Designing a minibinder against BrxF

The target is BrxF, a P-loop-containing protein of the BREX-3 system in Bacillaceae.

Target sequence: MDLYILEKEMALMHNWWHKLIFICASNELGTIEIGEKIATLNEDIYTVNLNLIMSETLVNISEEKYPLYVEEVTRETFDNPFKIYLLQHIDVLFDPVIKINPIRLLENISKKSKLIVIWPGEYKNNQLVYAQEGHPEYFLSGSFEGKVILI

Starting binder: GVEEVRRLLKRMLAIVESAPGPEALDKEEVQKLARQAQELLERMKGDPENREIVQALLYMIEDLRAAADDGDLEGARSILARALFVVKRIQ

Structure prediction before any mutation:
């Protein structure tokens, strides 16, 4: 497991304009094991479950207000520049009803806060990919500012 | 209908939240309730107004079943919270 490369990048990320790392798992490791190992690397790592936070916040909000409340929730959640936030379970960001670009949201947060994102999809042909064609939440982007680490 | 799907999701969430650790998770009951939810959702696929929502929920329940088999309590809780958010949009 290539956590040595991650530890090197973590030591440097405070200097970056976008303090953003995407972890893309190989077929050989489960996301639970990856998340647990990363969470124990450093006492400054704080695990965040966006699926829980966003779903619980938005369930009682009218849909036209979702982008505003997503911004508010992210501001309240990622408010400590000395922590490194480990993002597991971000699938909610790909729901079309929310009407945000997940990559742009993560990039904006990462200007002030350090993010390690366990990508819930694939990285191929220099693109981050979530789901597949035909899936209601299908998303891909080859345009992003974060660093990718393959584990 | 949709109200029964919602009740099944809430029941599964309660099972997951009450488990003190992966070994205590009643995986068989979660799988049973998940299959019941899948059966109800499959019958709802014919409604074009809800087709995308139902398909998204079916994907989520497959992921839930895998998470439960793996003892991934945080993942299971995460998926169930998402499903409860999504199921409110069924007409």
């Amino acid at each position: 497991m290539d956590l040595y490369i991650l530890e090197k990048e973590m030591a440097l990320m405070h200097n970056w304009w976008h303090k953003l790392i995407f972890i893309c798992a190989s077929n050989e490791l489960g996301t639970i094991e990856i998340g647990e190992k990363i969470a124990t690397l450093n006492e400054d790592i704080y695990t965040v479950n966006l699926n829980l936070i966003m779903s619980e916040t938005l369930v009682n909000i009218s849909e036209e207000k979702y982008p505003l409340y997503v911004e508010e929730v992210t501001r309240e959640t990622f408010d400590n520049p000395f922590k490194i936030y480990l993002l597991q379970h971000i699938d909610v960001l790909f729901d079309p009803v929310i009407k945000i670009n997940p990559i742009r949201l993560l990039e904006n947060i990462s200007k002030k806060s350090k993010l390690i994102v366990i990508w819930p999809g694939e990285y191929k042909n220099n693109q981050l990919v979530y789901a597949q064609e035909g899936h209601p939440e299908y998303f891909l982007s080859g345009s992003f500012e974060g660093k990718v680490i393959l584990i | 209908g949709v109200e029964e799907v919602r009740r099944l999701l809430k029941r599964m969430l309660a099972i997951v939240e009450s488990a003190p650790g992966p070994e205590a998770l009643d995986k068989e009951e979660v799988q049973k309730l998940a299959r019941q939810a899948q059966e109800l959702l499959e019958r709802m696929k014919g409604d074009p107004e809800n087709r995308e929502i139902v398909q998204a929920l079916l994907y989520m329940i497959e992921d839930l079943r895998a998470a439960a088999d793996d003892g991934d309590l945080e993942g299971a809780r995460s998926i169930l919270a998402r499903a409860l958010f999504v199921v409110k949009r069924i007409q």

All structures and outcomes here are computed rather than measured, with each change judged by how a prediction rates the interface.

Does swapping the binder's Arg82 to His and Lys88 to Gln undermine the starting design? Yes, the prediction worsens. Both sit in helix 4. Arg82 lies against the target's Asn51, Asp91 and Val92 and forms a salt bridge with Glu137, while the shorter, mostly neutral histidine keeps only Val92. Gln88 preserves lysine's hydrogen bond to the backbone of target Val59, so suspicion falls on position 82, though the pair cannot prove it. The start remains the working design, our best so far.

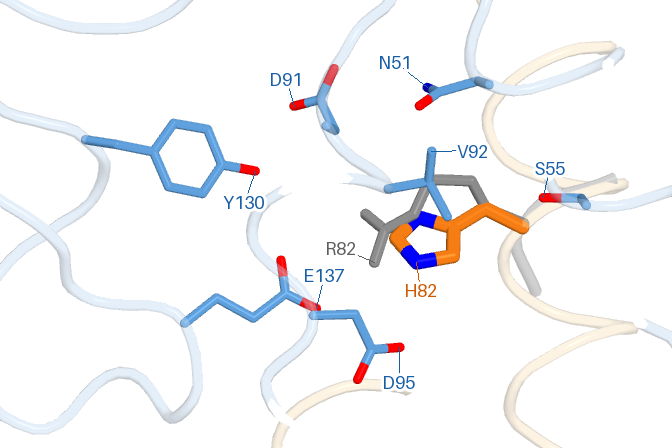
Arg82 to His near target Asp91, Val92 and Glu137, with the old side chain gray, the new one orange and target residues blue. Here and below, any dashes link polar atoms that lie close in one sampled model; the description keeps to bonds found in a majority of the models.

Is binding diminished in the mutant with Arg77 to Thr and Phe85 to Leu? Yes, predicted binding falls sharply. Thr77 still touches the target's Leu52, but Leu85 covers only Ser55, Leu58 and Val59, where phenylalanine also reaches Tyr66, Val92 and Val97. The binder also loses Glu74's hydrogen bond to target Asn49, although Lys88 finds new backbone partners. Poorer coverage of a hydrophobic patch is a plausible cause, but either swap could contribute.

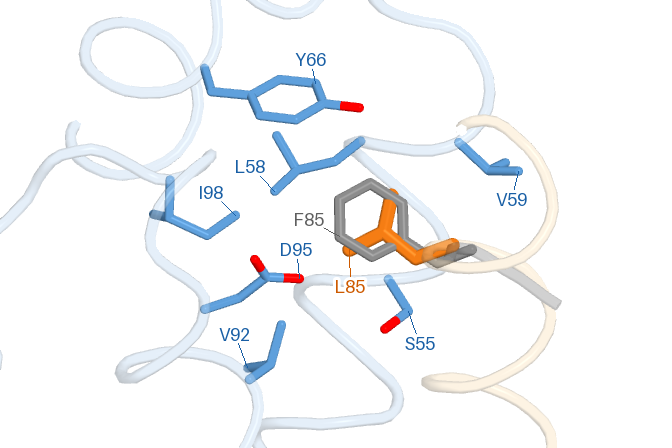
Phe85 to Leu among target Leu58, Val59, Tyr66 and Val92.

Could Arg82 to His alone give a tighter hold? No, the modelled hold is looser. Histidine touches the target's Asp91 and Val92 but loses Asn51 and the Glu137 salt bridge. This acidic area seems to need arginine's reach and charge.

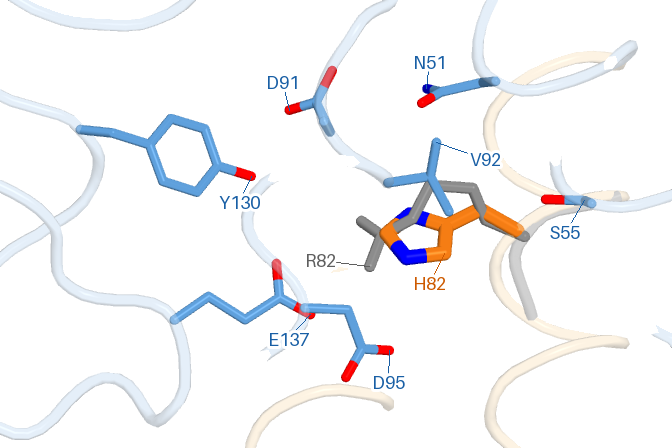
Arg82 to His beside target Asn51, Asp91 and Glu137.

Is Tyr59 to His, in helix 3, likely to hurt the interaction? Yes, it is predicted to. Tyrosine rests on the target's loop residues His135 and Pro136, whereas histidine finds no lasting partner, and the binder's Arg77 and Arg82 lose contacts too. The larger ring may help seat the whole binder.

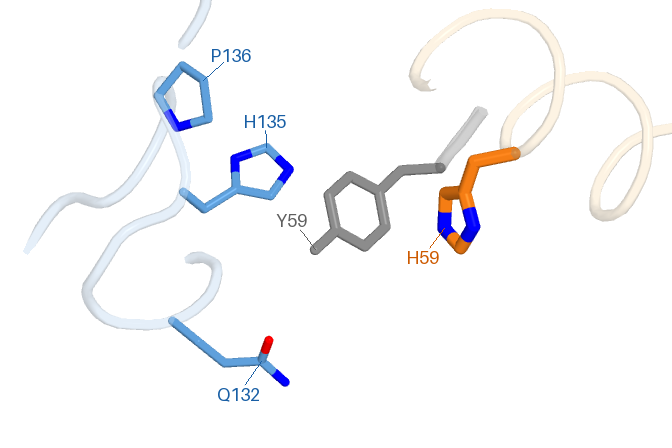
Tyr59 to His near target Gln132, His135 and Pro136.

Do Gln55 to Ile and Lys88 to Gln make the binder bind better? Yes, predicted binding goes up. In helix 3, Gln55 has no consistent contact, but isoleucine settles against the nonpolar ring of target Pro136. Gln88 loses the backbone hydrogen bond and only grazes target Val59 and Tyr66. The new packing is a tempting explanation, though neither swap is isolated. Both enter the working design.

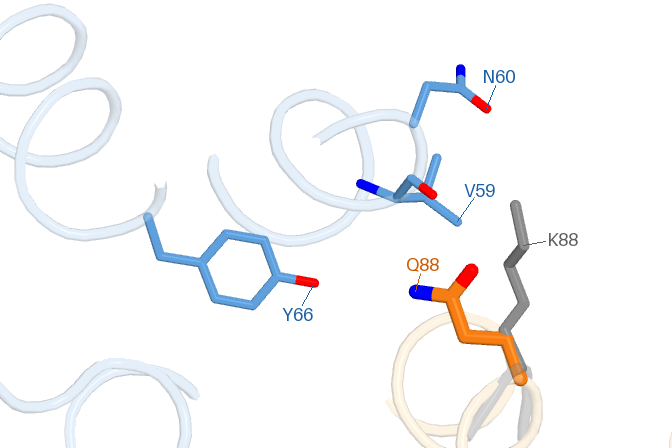
Lys88 to Gln near target Val59, Asn60 and Tyr66.

Does Arg82 to His undermine this new working design? Yes, and the predicted loss is large. Again the contacts with target Asn51 and Glu137 disappear, suggesting that the improvement elsewhere cannot stand in for the salt bridge.

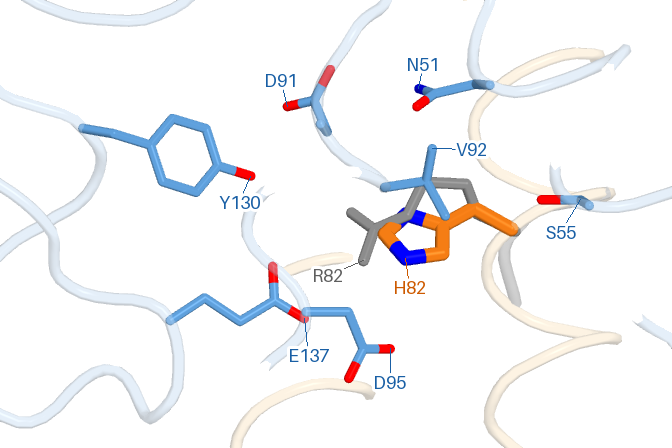
Arg82 to His with target Asp91, Val92 and Glu137.

Is binding diminished by Glu74 to Leu with Ala81 to Pro, both in helix 4? Yes, greatly, in the model. Leucine cannot make glutamate's hydrogen bond to target Asn49 and merely brushes His89. Pro81 meets target Leu52 more fully than alanine does, but the binder's Arg77 loses that contact. Proline also tends to distort helices, so either swap could be responsible.

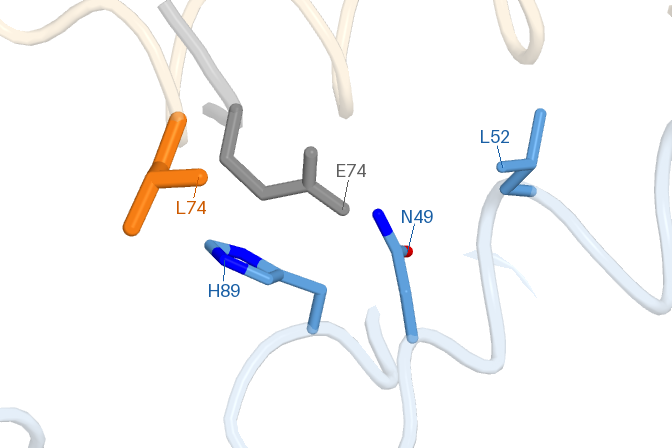
Glu74 to Leu near target Asn49 and His89.

Could Ile55 to Phe tighten the hold? No, the predicted hold is far looser. Isoleucine sits on target Pro136, while phenylalanine makes no stable contact. The original glutamine made none either, so the lost packing may not be the whole story; perhaps the rigid ring fits poorly.

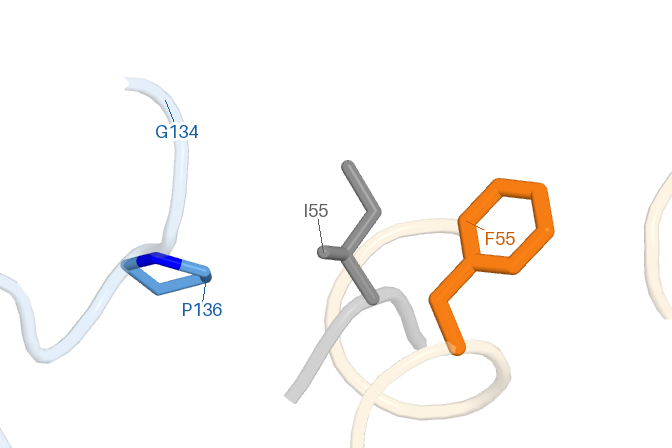
Ile55 to Phe beside target Gly134 and Pro136.

Is Arg89 to Leu, late in helix 4, likely to hurt? Yes, severely, according to the prediction. Arginine forms a salt bridge with target Asp95 and lies along Val97. The model cannot place the mutant with confidence, so its contacts are unknown, but leucine has no charge to offer the aspartate.

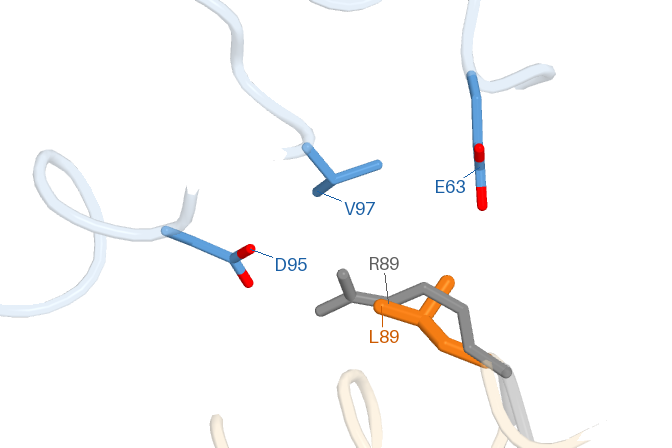
Arg89 to Leu, laid onto the earlier design's pose, near target Asp95 and Val97.

Does Ala81 to Met improve binding? No, computed binding is worse. Alanine only skims the target's Leu52 and Ser55, while methionine presses against Leu52 and Glu56. More contact need not help, and this spot may have little room for a long side chain.

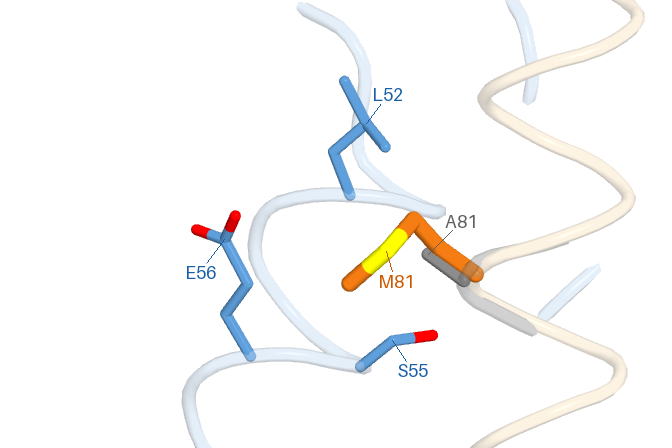
Ala81 to Met against target Leu52, Ser55 and Glu56.

Does Arg77 to Phe undermine the working design? Yes, the predicted interface weakens. Both side chains lie on target Leu52, but the binder's Glu74 loses its hydrogen bond to target Asn49, as in the mutant containing Thr77. Arginine may help position this end of helix 4.

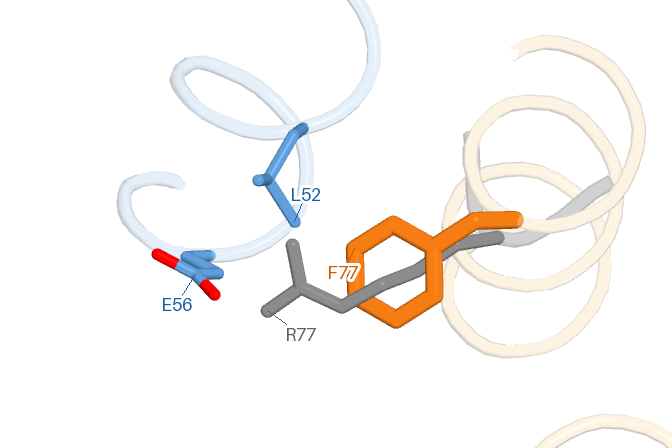
Arg77 to Phe near target Leu52 and Glu56.

Is binding diminished by Ser78 to Trp? Yes, it is expected to drop steeply. This helix 4 serine hydrogen-bonds to the target's Asn49 and Asn51 and touches His89. With tryptophan, no reliable arrangement of the complex emerges, probably because so large a ring cannot fit where the proteins come close.

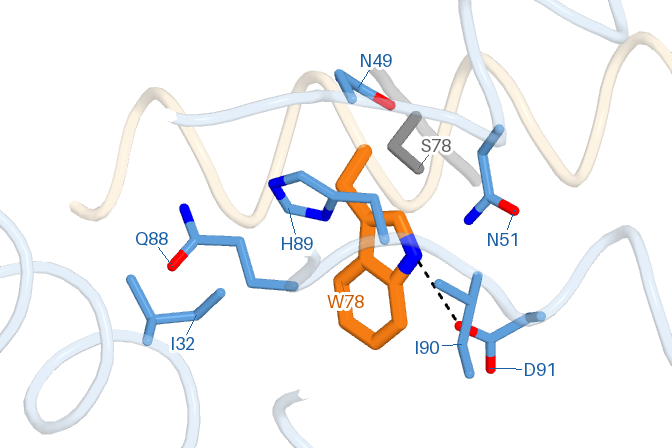
Ser78 to Trp near target Asn49, Asn51 and His89.

Could Ala56 to Gln, in helix 3, give a tighter hold? Yes, the predicted hold tightens. Alanine touches only target Pro136. Glutamine keeps that contact and reaches on to hydrogen-bond with Asp95 and Glu137, the acids that also engage the binder's arginines. Its amide is a natural donor for these carboxylates, and the swap joins the working design.

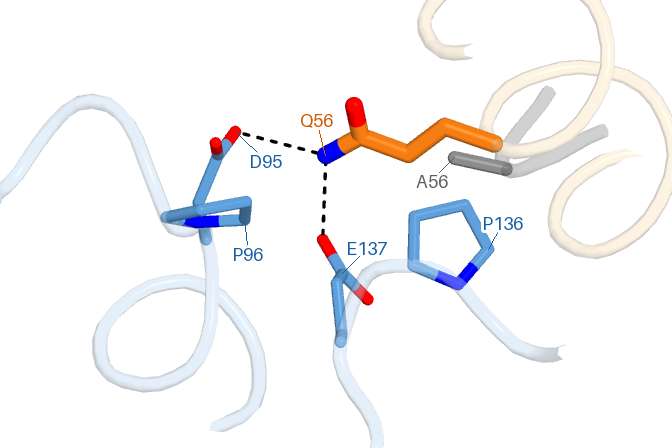
Ala56 to Gln with target Asp95, Pro136 and Glu137.

With Gln56 in place, is Ala81 to Met likely to hurt? Yes, the prediction is again worse. Methionine gains a firmer contact with target Leu52, but the binder's Phe85 comes away from target Ser55, which fits the idea of crowding.

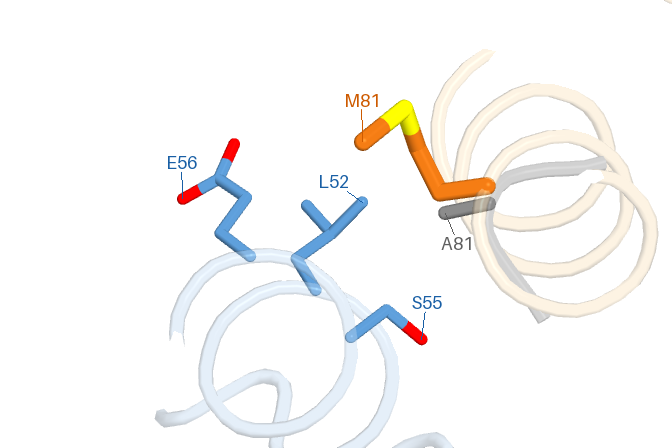
Ala81 to Met near target Leu52 and Ser55.

Does Glu52 to Asp, in helix 3, improve binding? No, predicted binding stays about the same. Either acid makes only glancing contact with target Pro136, so shortening it seems to matter little. The working design keeps Glu52.

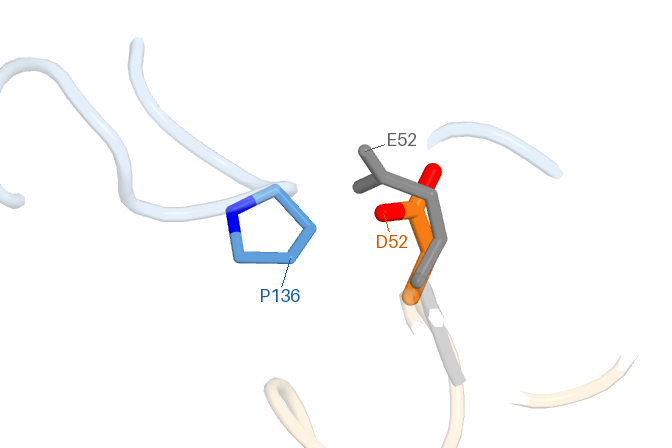
Glu52 to Asp beside target Pro136.

Does Ser78 to Gly undermine what the working design does well? No, it builds on it, with a large predicted gain. Glycine gives up serine's hydrogen bond to target Asn51 and its contact with His89, only lightly touching Asn49, Asn51 and Leu52. Yet the binder's Glu74 gains a backbone hydrogen bond to target Asn49, and its Asp70 meets target Ile32. Removing the side chain may let the helix settle closer, which also fits the tryptophan result. The gain comes even though binder Arg77 leaves target Leu52 and binder Asp63 nears the like-charged target Asp91. Gly78 is carried forward.

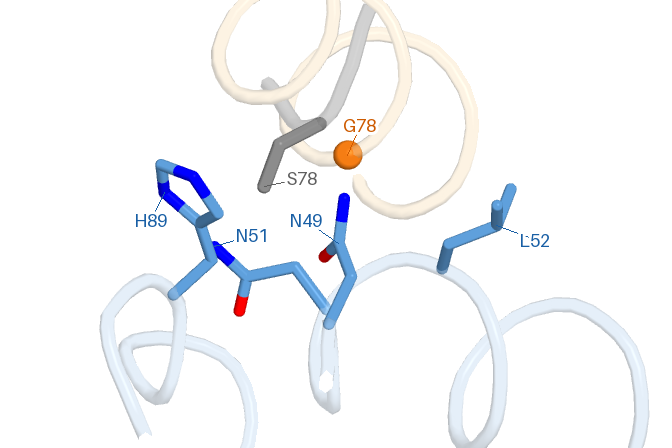
Ser78 to Gly near target Asn49, Asn51, Leu52 and His89.

Is binding diminished by Phe85 to Val together with Arg89 to Val? Yes, drastically in the prediction. The model no longer settles on a convincing complex. Short valines can presumably neither span the target's patch around Leu58, Val59 and Tyr66 nor pair with Asp95, though the two losses cannot be separated.

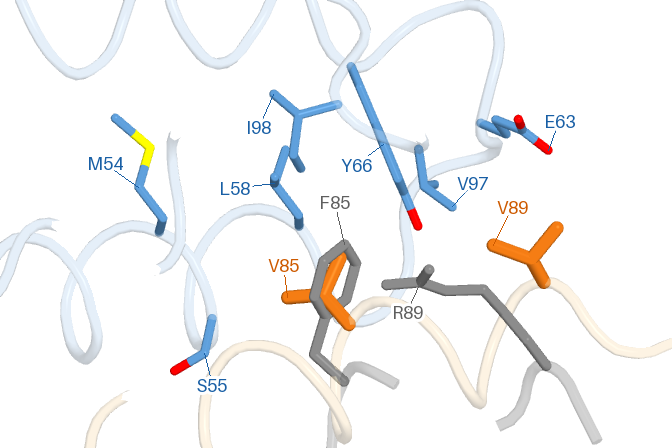
Phe85 to Val and Arg89 to Val near target Leu58, Tyr66 and Val97.

Could Ile55 to Lys give a tighter hold? No, the modelled hold stays similar. Lysine's flexible chain keeps the contact with target Pro136 and adds a hydrogen bond to the backbone of Gly134, with no clear benefit. The position seems to accept either side chain, and Ile55 stays.

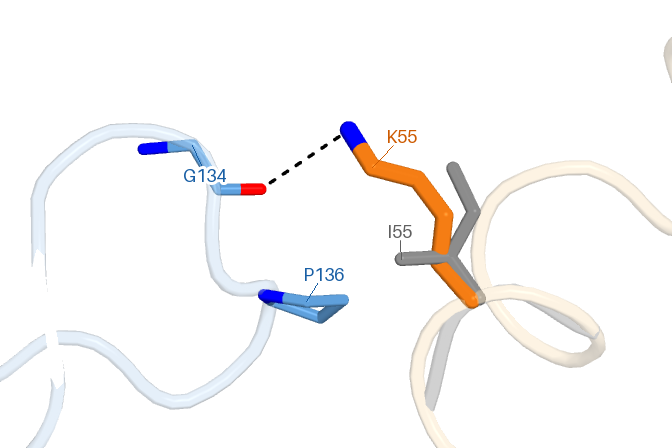
Ile55 to Lys beside target Gly134 and Pro136.

The best design overall carries Gln55 to Ile, Ala56 to Gln, Ser78 to Gly and Lys88 to Gln. Its interface is predicted with confidence and rates far above that of the start.

Final binder: GVEEVRRLLKRMLAIVESAPGPEALDKEEVQKLARQAQELLERMKGDPENREIVIQLLYMIEDLRAAADDGDLEGARGILARALFVVQRIQ

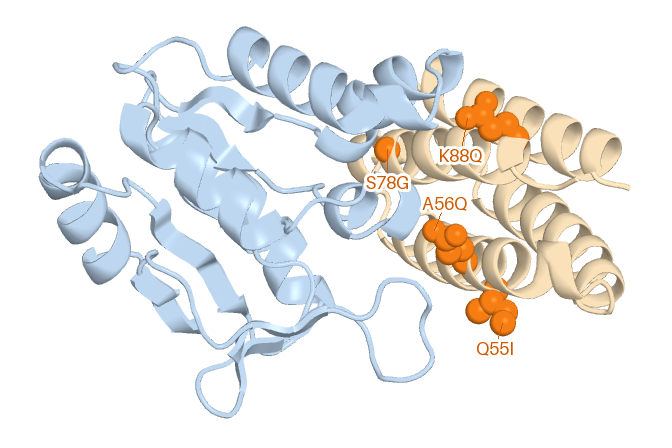
The final complex, with the target pale blue, the binder pale orange and the changed side chains as orange spheres.

What, then, does this target want? On binder helix 4, the predictions favor Arg82 and Arg89 to pair with the target's Glu137 and Asp95, and retain the broad ring of Phe85 over the patch around Leu58, Val59, Tyr66 and Val97. They favor little bulk where that helix passes the target's Asn51 and Leu52, with glycine at 78 and alanine at 81, alongside Arg77 and a Glu74 that bonds to target Asn49.

On helix 3, they favor Tyr59 against the target's His135 and Pro136, Gln56 donating hydrogen bonds to its acids, and isoleucine or lysine at 55 on Pro136, while either acid serves at 52. They argue against replacing the salt-bridging arginines, shrinking the ring at 59, and putting bulky residues at 78 or 81 or phenylalanine at 55 or 77.